Editing a nanobody against a GNAT family acetyltransferase

The target was an acetyltransferase (GNAT) family protein from Gammaproteobacteria.

Target sequence: MRHSSDIQIIEAGPQHIPVIHAMIDALAAHLQLGHERVATEQDLHNALFGPQPQAEVILAYVDEAATGFALFYNNYSTFRGRCGLHLEDLYVEPTWRAHGIGKRLLSHLAWLTLQRGCSRLEWWVLGEDEKAIAFYEALGATAKEEWQIFRLRGEPLQALADTSLH

Starting nanobody, numbered sequentially: QVQLVESGGGLVQAGGSLRLSCAASGRTDDIYYMGWFRQAPGKEREFVAVVNWRNDSTDYAHSVKGRFTISRDNAKNTVYLQMNSLKPEDTAVYYCAVNVRLSGGGFENYWGQGTQVTVSS

Predicted structure:
């Protein structure tokens, strides 16, 4: 039986793009989004290792097997004058769930948040994902239900941009 | 558990072409991706091209798109990289990579020993 101490957390490099992409594909299939286009390897390379990286990845390994990942980025809170980390994706291979990998990834991000002088770790979760919500609440995370997410994209985004006076 | 053999590197003048090959052997039942990365002296290893074994889609680094073509031979578990219009900045050690999905879950990535490509001006 494997223990949580057998899990190695590794900061991703460009050589890890294939395993990251494979797990994103697997996540999309698990959520029944496998018909939608996911980020390509080039998209990931640009976002993670390009001249202006937009996100970072940590990987959970058991021996030589990549079993999960977390993709995250810095954000800023003017209210506290300190940065935070936003977790964009947290994924654990289904056969490796309940082995502590998800907690280990979040624990590392929490540690990294504090090491960077940041004051919060935050993420979004689908409202119907009861298992994920229960897991996060057990770690002491709380939902911030008083906020709404607004998104501007496509033609309306272009139209608003066209009114810019720069 | 997986062995990779690259071949086809060498010295070529700018504007020339080379064709790299990589054959995978051993435990190859669950190949997910095969592709090519490269590492120039003093730089980090970087993505070049990949083919997805599940759906045959390909992807390329911006710096090589239009000049390099990746292809596969499923019967031999082999991937090829046709490199045309080579430039001095393409000089690097080229590594074959294979990604396999494990039956117990998770993914492993294996690397070849690398093959040197040198493009002279």
């Amino acid at each position: 039986m494997r223990h949580s101490s057998d899990i190695q957390i590794i900061e991703a490099g460009p050589q890890h793009i294939p395993v990251i992409h494979a797990m994103i594909d697997a996540l999309a299939a698990h959520l029944q989004l496998g018909h939608e286009r996911v980020a390509t390897e080039q998209d990931l390379h640009n976002a993670l290792f390009g001249p202006q990286p937009q996100a970072e990845v940590i990987l959970a390994y058991v021996d030589e097997a990549a079993t999960g990942f977390a993709l995250f980025y810095n954000n800023y809170s003017t209210f506290r004058g300190r940065c935070g980390l936003h977790l964009e994706d947290l994924y654990v291979e289904p056969t490796w769930r309940a082995h502590g990998i998800g907690k280990r990834l979040l624990s590392h991000l929490a540690w990294l948040t504090l090491q960077r002088g940041c004051s919060r770790l935050e993420w979004w979760v689908l409202g119907e994902d009861e298992k994920a919500i229960a897991f996060y609440e057990a770690l002491g995370a709380t939902a911030k239900e008083e906020w709404q997410i607004f998104r501007l994209r496509g033609e309306p985004l272009q139209a608003l941009a066209d009114t810019s006076l720069h | 558990q997986v062995q990779l053999v690259e071949s086809g590197g060498g010295l070529v003048q700018a504007g020339g072409s080379l064709r790299l090959s990589c054959a995978a052997s051993g435990r190859t039942d669950d190949i997910y991706y095969m592709g090519w990365f490269r590492q120039a002296p003093g730089k980090e290893r970087e993505f070049v091209a990949v083919v997805n074994w599940r759906n045959d889609s390909t992807d390329y680094a911006h710096s090589v798109k239009g000049r390099f073509t990746i292809s596969r031979d499923n019967a031999k578990n082999t991937v090829y990289l046709q490199m045309n219009s080579l430039k001095p900045e393409d000089t690097a050690v080229y590594y074959c990579a294979v990604n396999v999905r494990l039956s117990g879950g998770g993914f492993e990535n294996y690397w070849g020993q690398g093959t040197q490509v040198t493009v002279s001006s």

All structures and binding effects described here were computed, not measured.

The first mutant changed the binder's Phe107 to Ile and Asn109 to Asp, both in CDR3. Phe107 had rested against target Ala22, Met23 and Glu93, with a backbone hydrogen bond to Ala66, while Asn109 had touched target Pro18. Predicted affinity fell, so the starting design remained the reference, the best design so far. No reliable pose emerged. Losing the ring or adding a charge could each have been responsible.

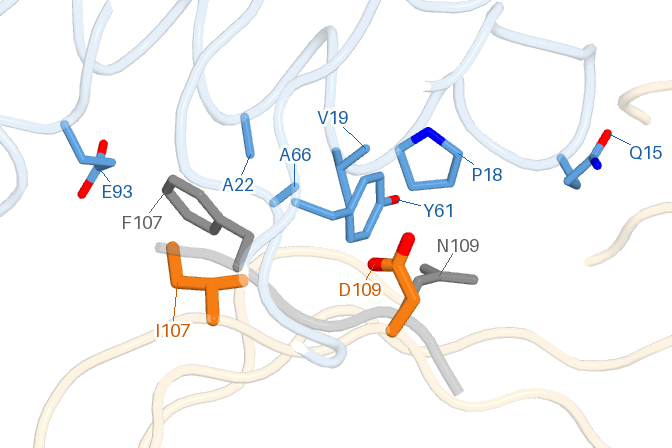
Phe107 to Ile and Asn109 to Asp, overlaid on the reference pose, with old side chains gray, new ones orange and target residues, including Pro18, Ala22 and Glu93, blue. Only one of the repeated predictions is pictured each time, with dashes for its possible hydrogen bonds; the text counts only contacts that most of the models share.

In CDR1, Tyr32, which lay against target Ala22 and Asp25, was changed to Lys. This lowered predicted affinity. The mutant could not be placed with confidence, leaving it unclear why a positive charge fared poorly near an aspartate.

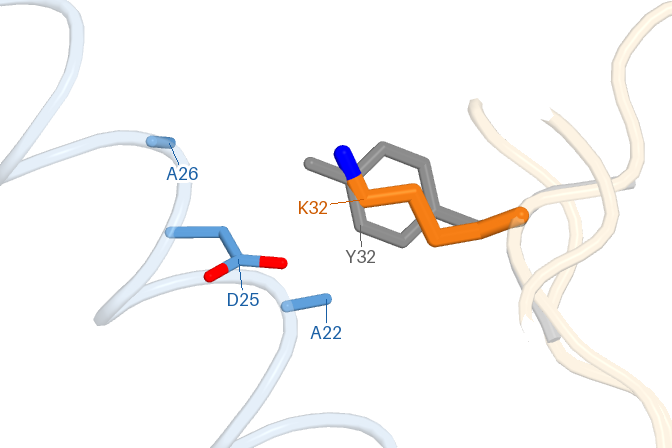
Tyr32 to Lys, overlaid on the reference pose beside target Ala22, Asp25 and Ala26.

Glu108 to Lys altered a CDR3 residue that touched target Glu64 and Ala65. Predicted affinity rose, and the mutant became the reference. Lys108 formed a salt bridge with target Glu64, probably turning repulsion between two acids into attraction.

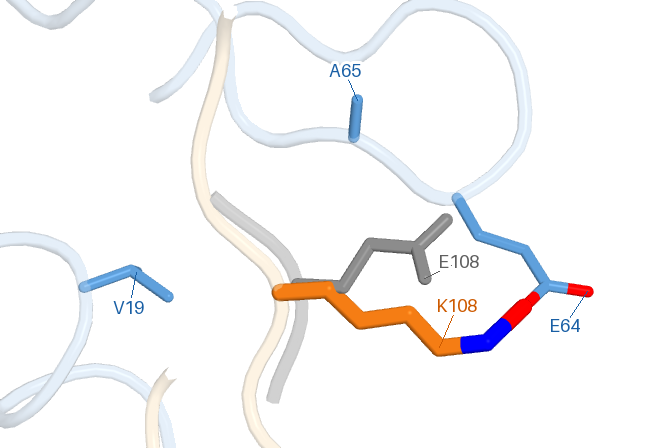
Glu108 to Lys, with target Val19, Glu64 and Ala65.

Next came Asn109 to Leu, at the CDR3 position beside target Pro18. Predicted affinity fell, and the edit was dropped. Leucine still touched that proline, and binder Asn99 gained a hydrogen bond to its backbone, so the contacts did not explain the decline.

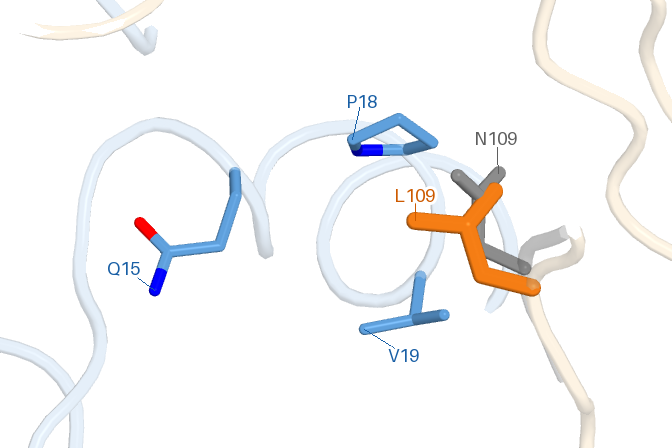
Asn109 to Leu, with target Gln15, Pro18 and Val19.

Asn99, another CDR3 neighbor of target Pro18, was changed to Val. A rise in predicted affinity made this the new reference. Valine kept the proline contact, and binder Asn109 now reached target Val19. A small nonpolar side chain likely suited this hydrophobic stretch of helix better than an amide.

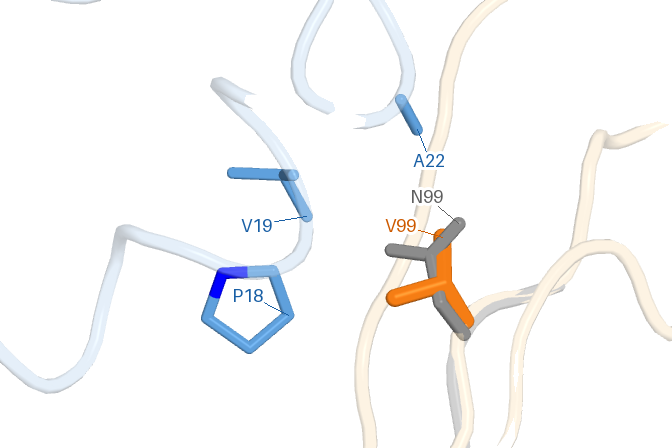
Asn99 to Val, with target Pro18, Val19 and Ala22.

Tyr33 to Arg in CDR1 was paired with Gly105 to Arg in CDR3. The tyrosine had touched target His21 and Ala22, hydrogen bonding to the histidine, and the glycine's backbone had bonded to target Trp96. Predicted affinity held steady, and neither edit was kept. Those contacts survived, and Arg33 added a salt bridge to target Glu41. Losses elsewhere, at target Asp25, Ala65 and Thr95, may have offset it.

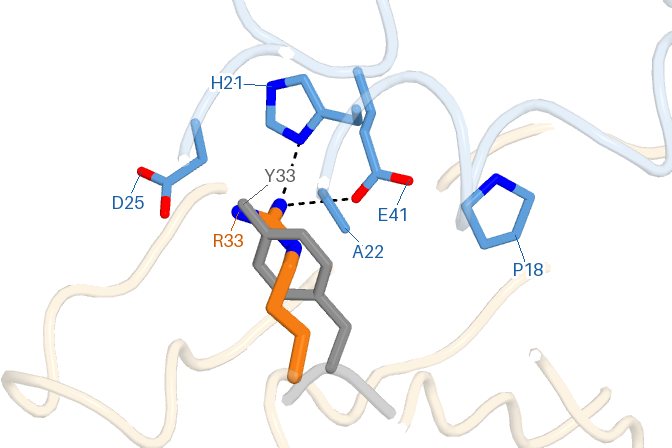
Tyr33 to Arg, with target His21, Ala22 and Glu41.

Tyr32 to Ile removed a ring that touched target Ala22 and Asp25 and hydrogen bonded to the latter. Predicted affinity was about the same, so the reference stood. Ile32 made no lasting contact, but binder Tyr33 picked up a hydrogen bond to target Asp25, perhaps compensating.

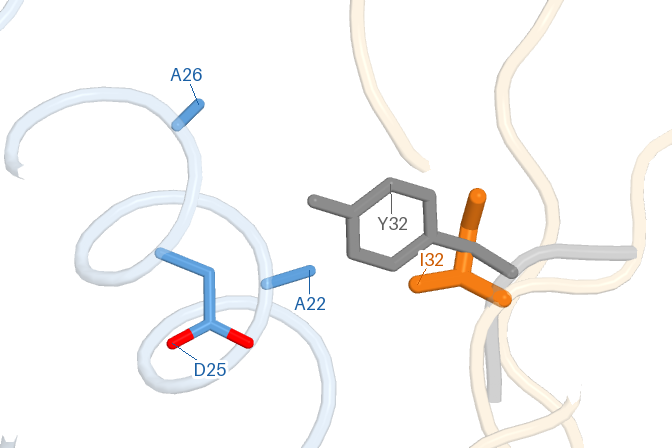
Tyr32 to Ile, with target Ala22, Asp25 and Ala26.

Another mutant combined Asn52 to Ile in CDR2 with Asn109 to Leu. Asn52 had only grazed target Asp25, while Asn109 lay against target Pro18 and Val19. Predicted affinity rose, and both edits entered the reference. Ile52 settled against target His21, Leu109 kept both nonpolar partners, and, among other shifts, binder Tyr32 reached target Ala26. Added hydrophobic packing plausibly helped. Neither edit could be credited alone, since Leu109 had been tested singly only before Val99 arrived.

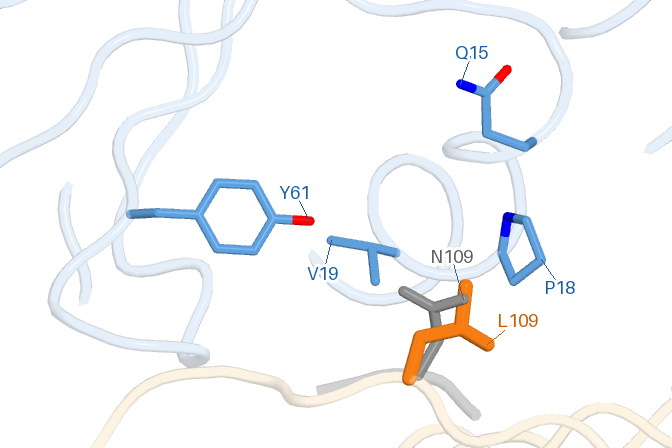
Asn109 to Leu, with target Gln15, Pro18 and Val19.

The new Ile52, resting on target His21, was then changed to Tyr. Predicted affinity fell, so isoleucine stayed. Tyr52 hydrogen bonded to target His21 and the Glu41 backbone, but binder Tyr32 and Arg54 lost hold of target Ala26 and Ala29, respectively. The larger ring may have won its bonds by displacing its neighbors.

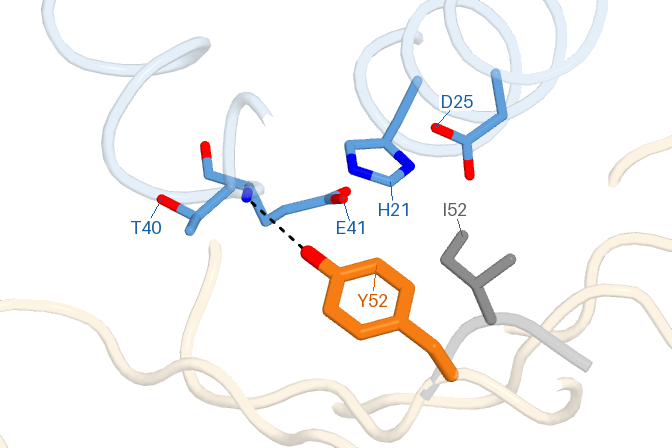
Ile52 to Tyr, with target His21, Asp25 and Glu41.

Tyr32 to Ile was tried on the updated reference, where the tyrosine touched target Ala22, Asp25 and Ala26 and hydrogen bonded to the latter two. Predicted affinity hardly moved, and the edit was not kept. Ile32 retained only the Ala22 contact, while binder Ile52 reached target Asp25, possibly making up the difference.

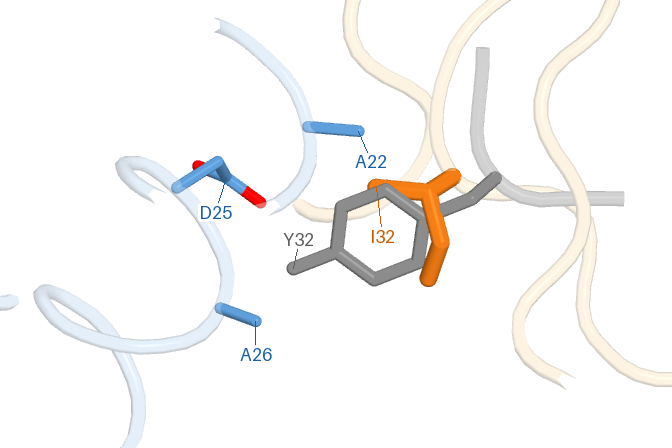
Tyr32 to Ile, beside target Ala22, Asp25 and Ala26.

Ser103 to Arg changed a CDR3 residue with no stable partner on the target. With predicted affinity essentially unchanged, the reference stood. Arginine found no partner either, which probably left its charge without a role.

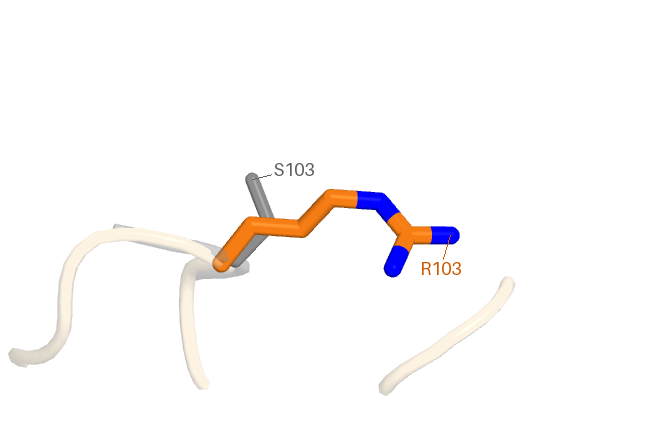
Ser103 to Arg, with no target residue near enough to be drawn.

In CDR2, Asp59 was changed to Phe. The aspartate had touched target Thr40 and hydrogen bonded to the backbone of Glu41 and Gln42. The result was a fall in predicted affinity. Phe59 lay against target His21 and Thr40, but the bonds vanished, and binder Val99 and Leu109 each lost some packing. A carboxylate can accept hydrogen bonds from exposed backbone amides at the start of a helix, a likely role here that a phenyl ring could not fill.

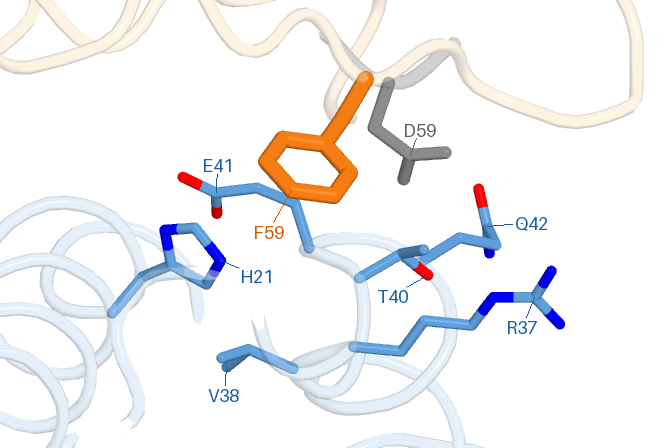
Asp59 to Phe, with target His21, Thr40, Glu41 and Gln42.

Asp59 to His put a polar ring in place of the same backbone-bonding acid. Predicted affinity fell here too, and aspartate stayed. Histidine touched target His21 and Thr40 and suffered the same losses as phenylalanine, suggesting that polarity could not substitute for aspartate's charge and shape.

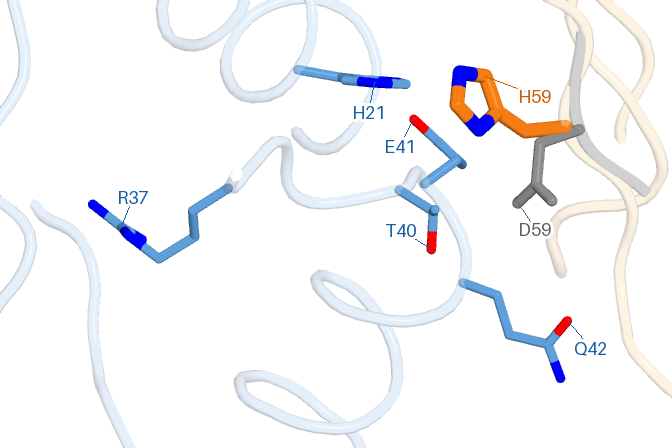
Asp59 to His, with target His21, Thr40, Glu41 and Gln42.

Tyr32 to Asp came together with Val50 to Ile in CDR2. Tyr32 had spanned target Ala22, Asp25 and Ala26, whereas Val50 only brushed target His21 and Glu41. Predicted affinity fell sharply, and both edits were discarded. Asp32 scarcely reached target Ala22, while Ile50 pressed against target Glu41. Repulsion between Asp32 and target Asp25 was a plausible cause, though neither edit was tested alone.

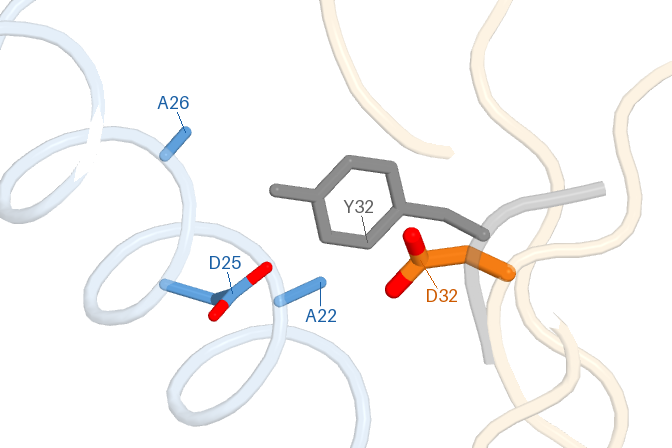
Tyr32 to Asp, with target Ala22, Asp25 and Ala26.

Val50 to Thr introduced a hydroxyl where valine lightly met target His21 and Glu41. Predicted affinity stayed level, and valine was retained. Thr50 leaned on target Glu41 without forming a hydrogen bond, so this similarly sized side chain probably offered little new.

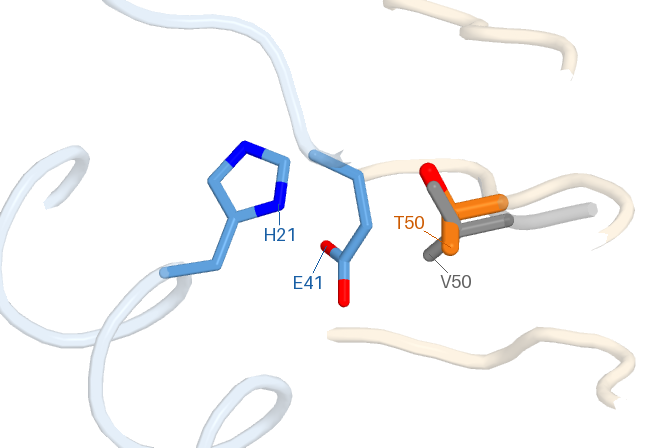
Val50 to Thr, with target His21 and Glu41.

Tyr32 to Ile was then joined with Ser103 to Arg, replacing the ring on target Ala22, Asp25 and Ala26 and a serine without a partner. No appreciable change in predicted affinity followed, and the reference stood. Ile32 touched only target Ala22 and Arg103 remained free, as in the separate mutants.

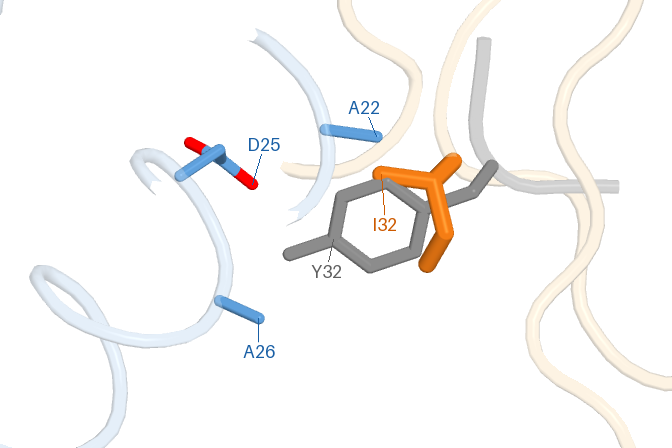
Tyr32 to Ile, near target Ala22, Asp25 and Ala26.

The best design overall carried Asn52 to Ile, Asn99 to Val, Glu108 to Lys and Asn109 to Leu. Its predicted affinity was far above that of the start, and its interface was modelled with confidence.

Final sequence: QVQLVESGGGLVQAGGSLRLSCAASGRTDDIYYMGWFRQAPGKEREFVAVVIWRNDSTDYAHSVKGRFTISRDNAKNTVYLQMNSLKPEDTAVYYCAVVVRLSGGGFKLYWGQGTQVTVSS

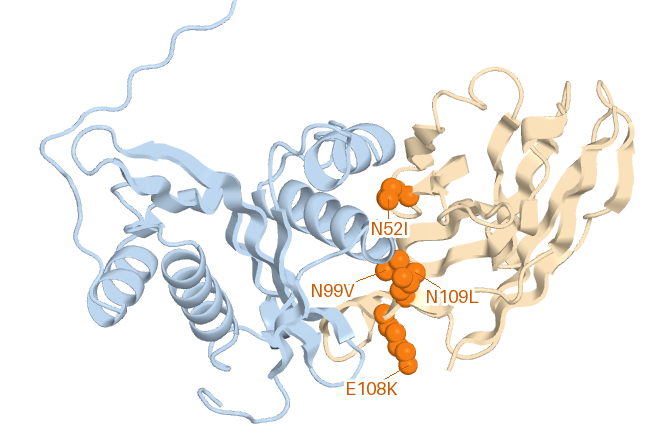
The final complex, with the target pale blue, the binder pale orange and side chains that differ from the start as orange spheres.

Against this target, the predictions favored a positive charge at binder position 108, facing target Glu64, and a small nonpolar side chain at 99, against target Pro18, Val19 and Ala22. They also favored Ile52 on target His21 together with Leu109 on target Pro18 and Val19, and Asp59 at the backbone of target Glu41 and Gln42. The best model kept binder Phe107, the backbone bonds of Gly104 to Gly106, and salt bridges from Arg54 and Arg101 to target Asp25 and Glu93, although their individual worth was not tested. Binder position 32 accepted tyrosine or isoleucine, while Thr50 and Arg103 brought no predicted gain. The predictions argued against rings at 59, tyrosine at 52 and lysine at 32, and, less certainly because they came with other edits, against aspartate at 32 or 109 and isoleucine at 50 or 107.